Mutating a nanobody against a NIL domain protein

The surface this nanobody covers is the face of a helix and the edge of the strands beside it, a mix of small hydrophobic patches and polar and acidic side chains. It belongs to a NIL domain protein from Acidimicrobiaceae.

Target sequence: MAHQRVKLIYPPGLVTQPVLAHLALDHRVMADIRRANVEDGTGWLVCELEGDAIDLTSGLAWLVEIGVEVESLGDVVES

Starting nanobody: DVQLQASGGGSVQAGGSLRLSCVASQNIYDLLAMGWYRQVPGSQRERVALISRYGSELAGSVEGRFTISRDNAKNSIYLQMNNLKPEDSAVYYCRAFAGRSYWGQGTQVTVSS

Predicted starting complex, target first:
């Protein structure tokens, strides 16, 4: 299993779609949501994505293909 | 922004081989993924291969004939195309995923019967 922590930034039309459900069903990538924000027709999630290496590769590409901006995040700063 | 320069296209007879190269303007180690896509006139671009630090995937139509690889030191990915068929004729595009996606210029591959 591979892990990738990301911030997903949704375009306005996509924020109401079940993106994470499709990610799980079609790409077998599970998302563990850490933070979420939806306001003014935009939305973002901070989550940890988990899957087999090939599934994570295809799932990340798919998110970008449908218009989600995917920012890779480093380790959390505790202070 | 990521800028991509694809090269290596050309004309070859069926059964031949070509190697495509794509050089990125930044360190590809940090990209989410890179890939090769192709387009024939009148159709949408289709994904041929995808590669990341996690692994690689090839489209079923080219599996066993094409290989994708990366060289982090040269900020490059490659598509080795063996046993080429006329249906592989297309414009091939390199694509990079880095938050958003970026496309390179196309390189023409023509396979003669």
């Amino acid at each position: 299993m591979a892990h990738q922590r990301v911030k997903l930034i949704y375009p306005p039309g996509l924020v109401t779609q079940p993106v994470l459900a499709h990610l799980a069903l079609d790409h077998r990538v599970m998302a563990d949501i850490r933070r979420a924000n939806v306001e003014d027709g935009t939305g973002w999630l901070v989550c940890e994505l988990e899957g087999d290496a090939i599934d994570l590769t295809s799932g990340l590409a798919w998110l970008v293909e449908i218009g989600v901006e995917v920012e890779s995040l480093g380790d959390v700063v505790e202070s | 922004d990521v800028q991509l320069q694809a090269s290596g296209g050309g004309s070859v007879q069926a059964g031949g081989s070509l190697r495509l190269s794509c050089v990125a303007s930044q360190n590809i180690y940090d990209l989410l993924a890179m890939g090769w896509y192709r387009q024939v006139p009148g159709s949408q671009r289709e994904r041929v291969a995808l590669i990341s630090r996690y692994g690689s995937e090839l489209a079923g139509s080219v599996e066993g004939r094409f290989t994708i690889s990366r060289d982090n030191a040269k900020n490059s990915i490659y598509l080795q195309m063996n046993n080429l068929k006329p249906e592989d004729s297309a414009v091939y595009y390199c694509r990079a995923f880095a938050g958003r996606s970026y496309w390179g210029q196309g390189t023409q591959v023509t396979v003669s019967s």

Every structure here, and every gain, loss or tie, is a computational estimate rather than a measurement. Residues are numbered sequentially along each chain, not by an antibody scheme. Each step mutates the nanobody and compares it with the baseline, the best design so far.

We begin with leucine 32 to lysine in CDR1 and serine 101 to valine in CDR3. Leu32 rests on the target's Val70, while Ser101 grazes its Val64. How does the variant's affinity compare?

Prediction: Much lower. The model cannot place this variant with confidence. A charge against hydrophobic Val70 is a plausible cause, but the two mutations cannot be separated.

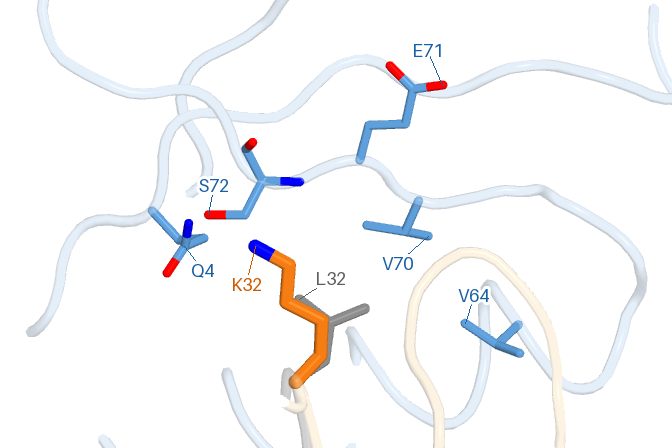
Leucine 32 to lysine, laid onto the baseline's pose near target Val64 and Val70, with the old side chain gray, the new one orange and target residues blue. Only one of the repeated predictions is pictured each time, with dashes for its possible hydrogen bonds; the discussion ignores those that don't recur across predictions.

Gly55, in CDR2, only brushes the target's Thr57. What is the net effect of glycine 55 to alanine?

Prediction: A large gain in binding. Ala55 packs against target Ala53 and Ile54, although the nanobody's Arg53 and Tyr54 give up some contacts. The methyl group probably fills a small hydrophobic space and may steady the loop. This becomes the baseline.

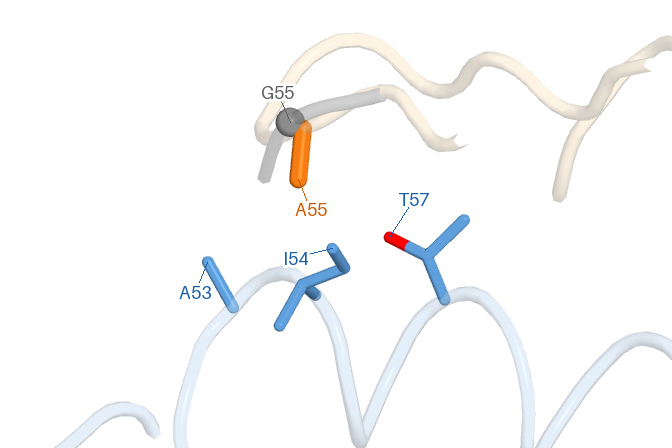
Glycine 55 to alanine, with target Ala53, Ile54 and Thr57.

Phe97, in CDR3, lies against Ala61, Val64 and Glu65 of the target helix. Does phenylalanine 97 to tyrosine leave binding intact?

Prediction: Yes, and it improves it. The ring keeps its packing and adds a hydrogen bond to Glu65, while the nanobody's Tyr54 settles against target Ala53 and Leu56. The new hydroxyl, well suited to an acidic neighbour, may explain the gain. Tyr97 joins the baseline.

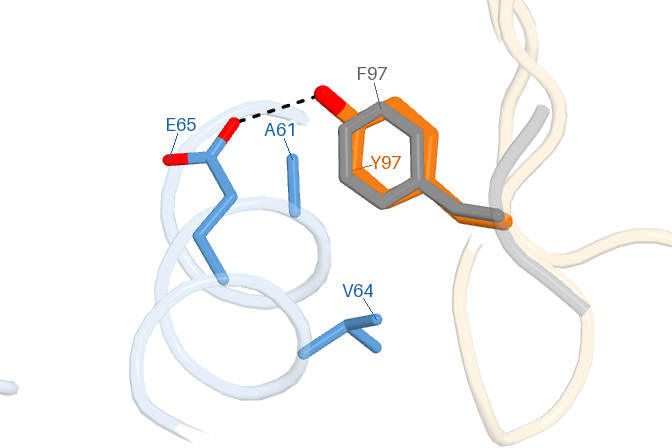
Phenylalanine 97 to tyrosine, with target Ala61, Val64 and Glu65.

Ser52, in CDR2, sits against the target's Thr57 and hydrogen-bonds to it. Is serine 52 to threonine bad news for binding?

Prediction: Yes, binding suffers badly, and no reliable pose emerges. Threonine keeps the hydroxyl, so the likely trouble is an extra methyl group in a tight space.

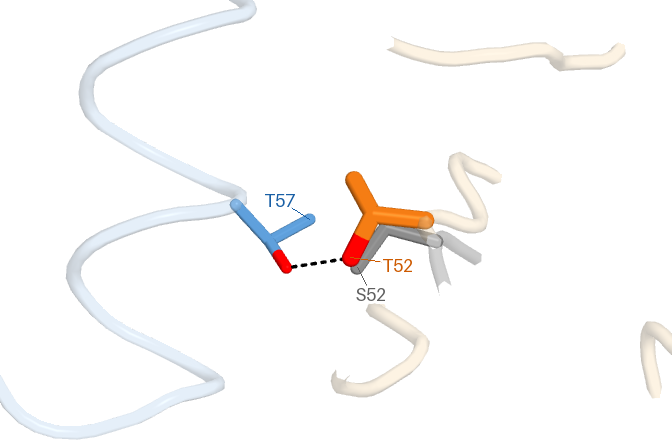
Serine 52 to threonine, with target Thr57.

Arg53 hydrogen-bonds to the target's Gln4 in this model of the baseline, though the contact comes and goes. With arginine 53 to lysine as the only difference, how does affinity compare?

Prediction: Roughly unchanged. Lys53 finds no lasting partner on the target, which suggests that the arginine's bond contributes little. The baseline stays.

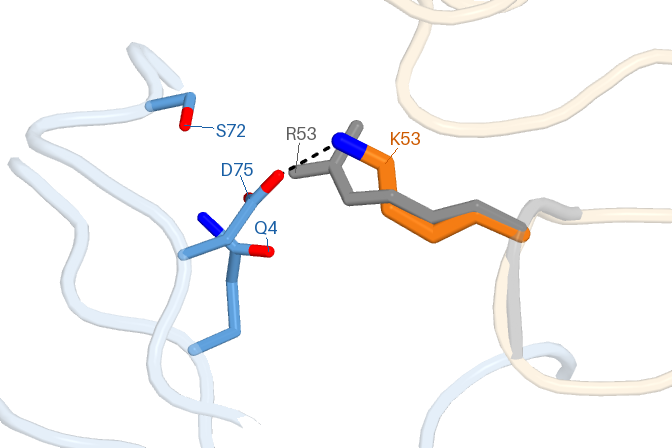
Arginine 53 to lysine, with target Gln4, Ser72 and Asp75.

Here Tyr54 packs on the target's Ala2, Gln4, Ala53 and Leu56, and hydrogen-bonds to Gln4 and the backbone of His3. What does tyrosine 54 to phenylalanine do overall?

Prediction: No net effect on binding. Phe54 only skims target Gln4 and Ala53, while the nanobody's Leu50 picks up target Ser58. The tyrosine's many contacts seem to be worth less than they look. Tyr54 stays.

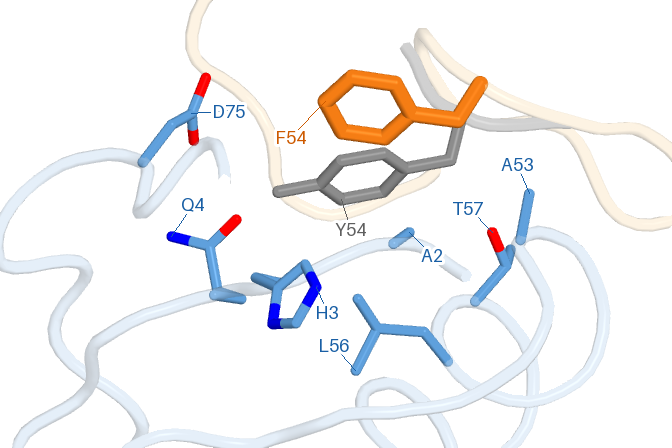
Tyrosine 54 to phenylalanine, with target residues including His3, Gln4, Ala53 and Leu56.

Tyr97 covers the target's Ala61, Val64 and Glu65 and hydrogen-bonds to the last. Does binding hold up under tyrosine 97 to valine?

Prediction: No, it weakens. Val97 still reaches Ala61 and Val64 but not Glu65, which also loses its bonds to the nanobody's Tyr37 and Arg47. New helix contacts from the nanobody's Leu50 and Arg95 do not make up for this. The ring may help organize the polar network around Glu65, and it is retained.

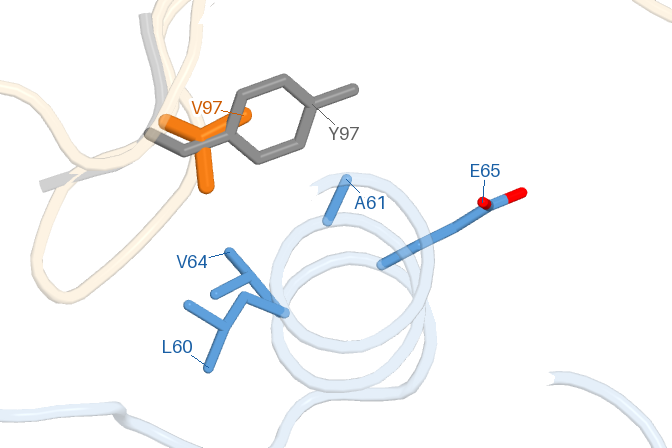
Tyrosine 97 to valine, with target Leu60, Ala61, Val64 and Glu65.

Leu32 packs on just the target's Val70. Is leucine 32 to tryptophan a setback?

Prediction: Yes, binding drops. Trp32 spreads over target Leu60, Ala61, Val64 and Val70, but the nanobody's Tyr54 loses its hydrogen bond to target Gln4 and its packing on Ala53 and Leu56. The bulky ring may nudge the whole nanobody out of its preferred seat. Leu32 stays.

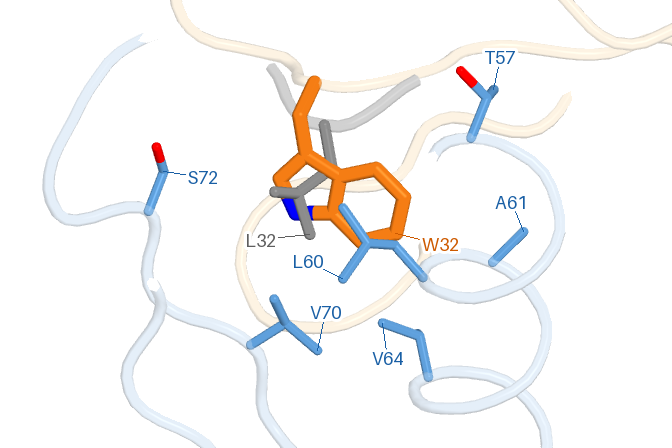
Leucine 32 to tryptophan, with target residues including Leu60, Ala61, Val64 and Val70.

Leu50 lies on the target's Thr57 and Ala61, and Arg95 forms a salt bridge with its Glu65. Imagine leucine 50 to valine together with arginine 95 to lysine. Where does affinity land?

Prediction: Far below the baseline. Val50 keeps the same partners, but Lys95 loses the salt bridge and merely grazes target Val64. Lysine is shorter and lacks arginine's broad hydrogen-bonding head, so it is the likelier culprit, though neither mutation is tested alone.

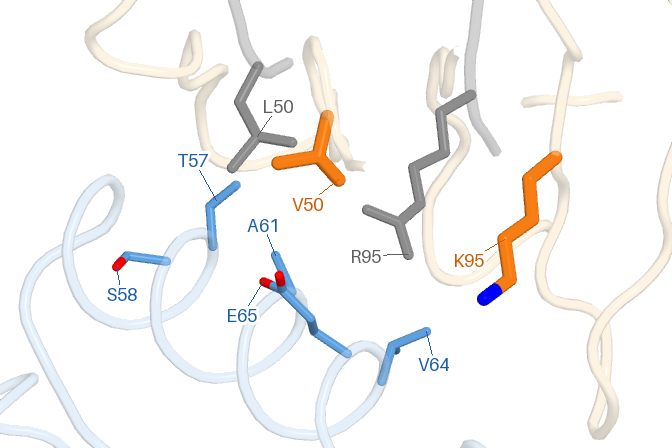
Leucine 50 to valine and arginine 95 to lysine, with target residues including Thr57, Ala61, Val64 and Glu65.

Ser56 and Ser101 make only glancing contact with the target's Ile54 and Val64, respectively. What is the net result of serine 56 to lysine plus serine 101 to glutamate?

Prediction: No net change in binding. Lys56 stays at the fringe of Ile54, and Glu101 leans on Val64. Both positions probably lie at the rim, where charges can remain in water. Neither mutation is kept.

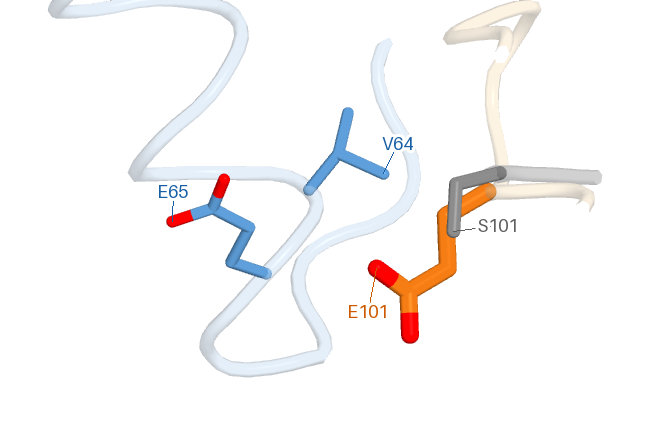
Serine 101 to glutamate, with target Val64 and Glu65.

Leu50 contacts the target helix at Thr57 and Ala61, while Gly99 makes a backbone-to-backbone hydrogen bond with target Val70. Is binding preserved with leucine 50 to proline and glycine 99 to asparagine?

Prediction: No, it is severely impaired, and the model settles on no trustworthy pose. Proline has no backbone NH and could distort the strand leading into CDR2, but the asparagine may share the blame.

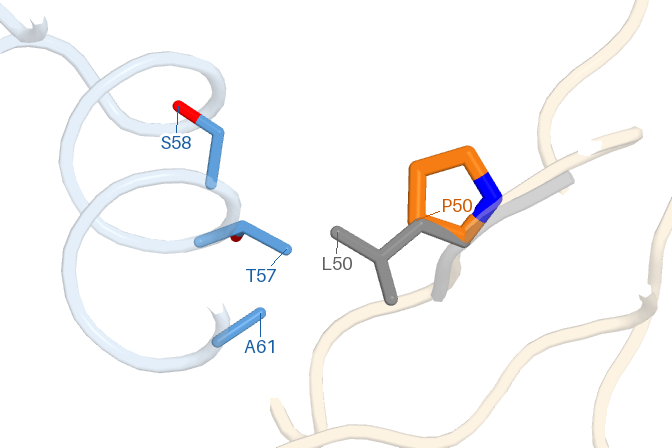
Leucine 50 to proline, laid onto the baseline's pose near target Thr57, Ser58 and Ala61.

Ser52 bonds to the target's Thr57, and Tyr54 spans its first strand and the start of the helix. Do serine 52 to threonine and tyrosine 54 to asparagine spell trouble?

Prediction: Yes, binding falls steeply, with no dependable pose. Thr52 did as much by itself, so this step says little about Asn54.

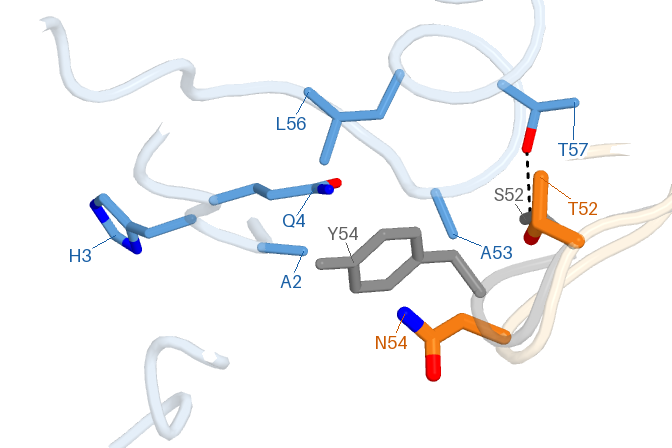
Serine 52 to threonine and tyrosine 54 to asparagine, with target residues including Gln4, Leu56 and Thr57.

Ile51 has only a faint contact with the target's Thr57. How does a version with isoleucine 51 to histidine compare in affinity?

Prediction: About the same. His51 is just as detached from Thr57, probably because this side chain points away from the interface. The baseline is unchanged.

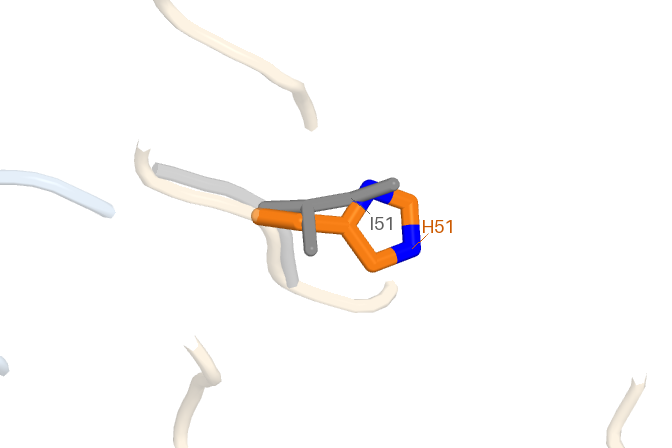
Isoleucine 51 to histidine, with no target residue close enough to draw.

Tyr97 lies across the target's Ala61 and Val64 and bonds to its Glu65. What is the overall effect of tyrosine 97 to arginine?

Prediction: A large loss in binding, leaving the pose uncertain. A positive charge sounds attractive beside Glu65, but the nanobody's Arg47 and Arg95 already serve that residue. Another arginine may crowd them while covering the hydrophobic patch poorly.

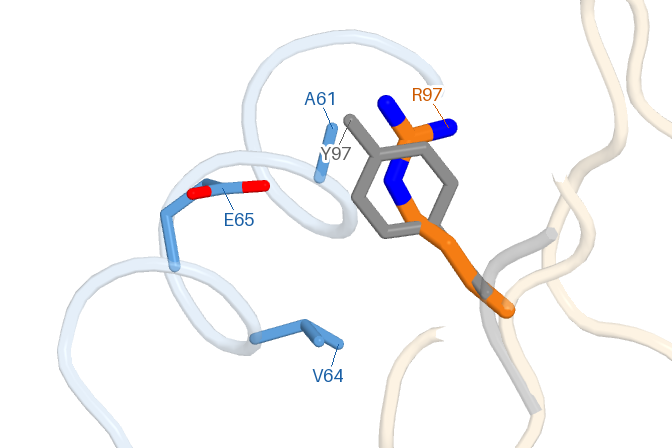
Tyrosine 97 to arginine, with target Ala61, Val64 and Glu65.

Glu57, in CDR2, packs against the target's Ile54. Does glutamate 57 to glycine leave binding intact?

Prediction: No, it weakens sharply, and the complex cannot be modelled convincingly. Glycine removes the carbon chain that covers Ile54 and may loosen the loop. The lost packing alone hardly explains so large a drop.

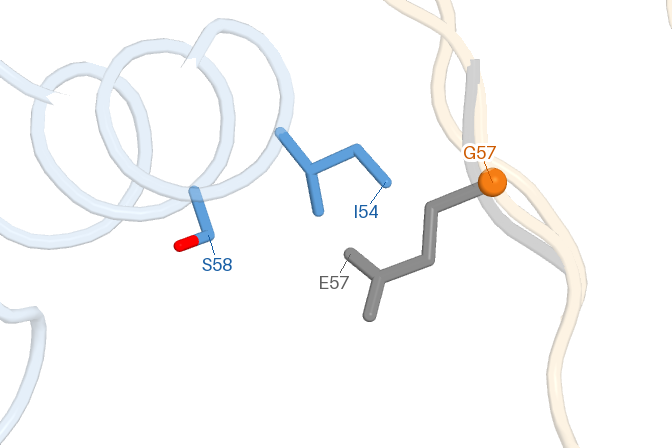
Glutamate 57 to glycine, laid onto the baseline's pose near target Ile54 and Ser58.

Tyr54 bonds to the target's His3 and Gln4 and packs on Ala2, Ala53 and Leu56, while Gly99 pairs with the backbone of target Val70. Is tyrosine 54 to arginine with glycine 99 to isoleucine bad news?

Prediction: No, binding rises. Arg54 keeps the hydrogen bonds, packs on Gln4 and Leu56, and adds a salt bridge to target Asp75. Ile99 preserves the backbone bond and lays its side chain on target Glu69 and Val70. Either the charge pairing or the added packing could be responsible, and both mutations enter the baseline.

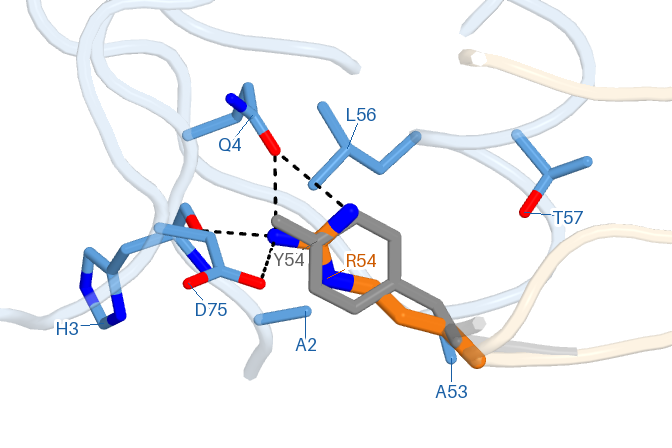
Tyrosine 54 to arginine, with target residues including His3, Gln4, Leu56 and Asp75.

Ser52 still bonds to the target's Thr57, and Ala98 lightly touches its Val64 and Val70. Picture serine 52 to arginine with alanine 98 to leucine. How does affinity compare?

Prediction: Much lower, with no credible pose. Arginine probably overfills a site that seems too tight even for threonine, although Leu98 may contribute.

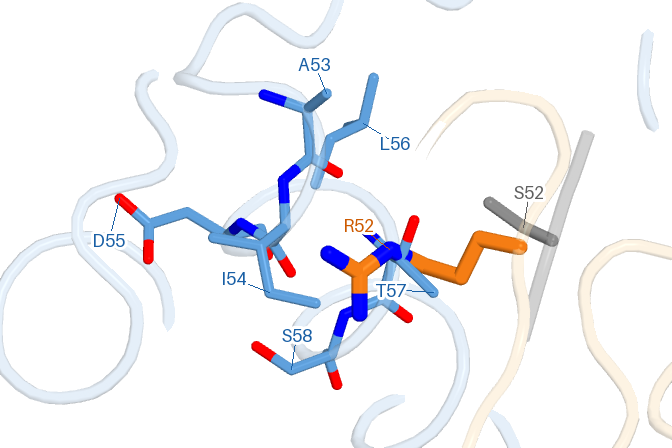
Serine 52 to arginine, laid onto the baseline's pose near target residues Ala53 through Ser58.

Tyr97 continues to pack on the target's Ala61, Val64 and Glu65, with a hydrogen bond to Glu65. What is the net effect of tyrosine 97 to phenylalanine?

Prediction: Essentially none. Phe97 keeps the packing without the hydrogen bond. Tyrosine was favored earlier, so the hydroxyl's benefit may be modest or depend on the rest of the interface, while the ring seems to matter more. Tyr97 stays.

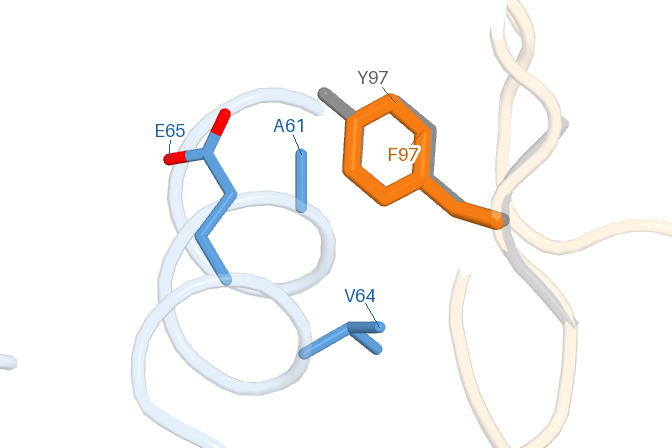
Tyrosine 97 to phenylalanine, with target Ala61, Val64 and Glu65.

The best design overall carries glycine 55 to alanine, phenylalanine 97 to tyrosine, tyrosine 54 to arginine and glycine 99 to isoleucine. It is predicted to bind far better than the start, with a confidently modelled interface.

Final nanobody: DVQLQASGGGSVQAGGSLRLSCVASQNIYDLLAMGWYRQVPGSQRERVALISRRASELAGSVEGRFTISRDNAKNSIYLQMNNLKPEDSAVYYCRAYAIRSYWGQGTQVTVSS

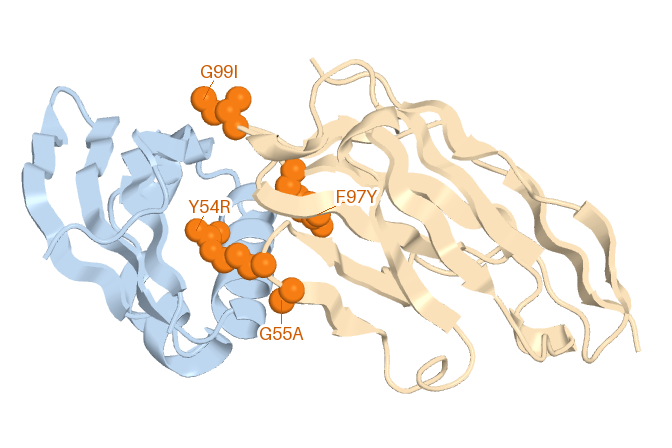
The final complex, with the target pale blue, the nanobody pale orange and the mutated side chains as orange spheres.

So what does this target want? Along its helix, the predictions favor a close fit from the nanobody: serine at 52 against target Thr57, alanine at 55 against target Ala53 and Ile54, and Leu50 and Glu57 left in place. They favor an aromatic ring at 97 over target Ala61 and Val64, with the nanobody's Tyr37, Arg47 and Arg95 gathered around target Glu65.

On the strand side, they favor leucine at 32 on target Val70, and the pairing of arginine at 54, reaching target Asp75, with isoleucine at 99, whose backbone bonds to Val70. Nanobody positions 51, 53, 56 and 101 appear more forgiving. The changes to avoid are extra bulk at 32 or 52, valine or arginine at 97, glycine at 57 and, less certainly, proline at 50 or lysine at 32 or 95.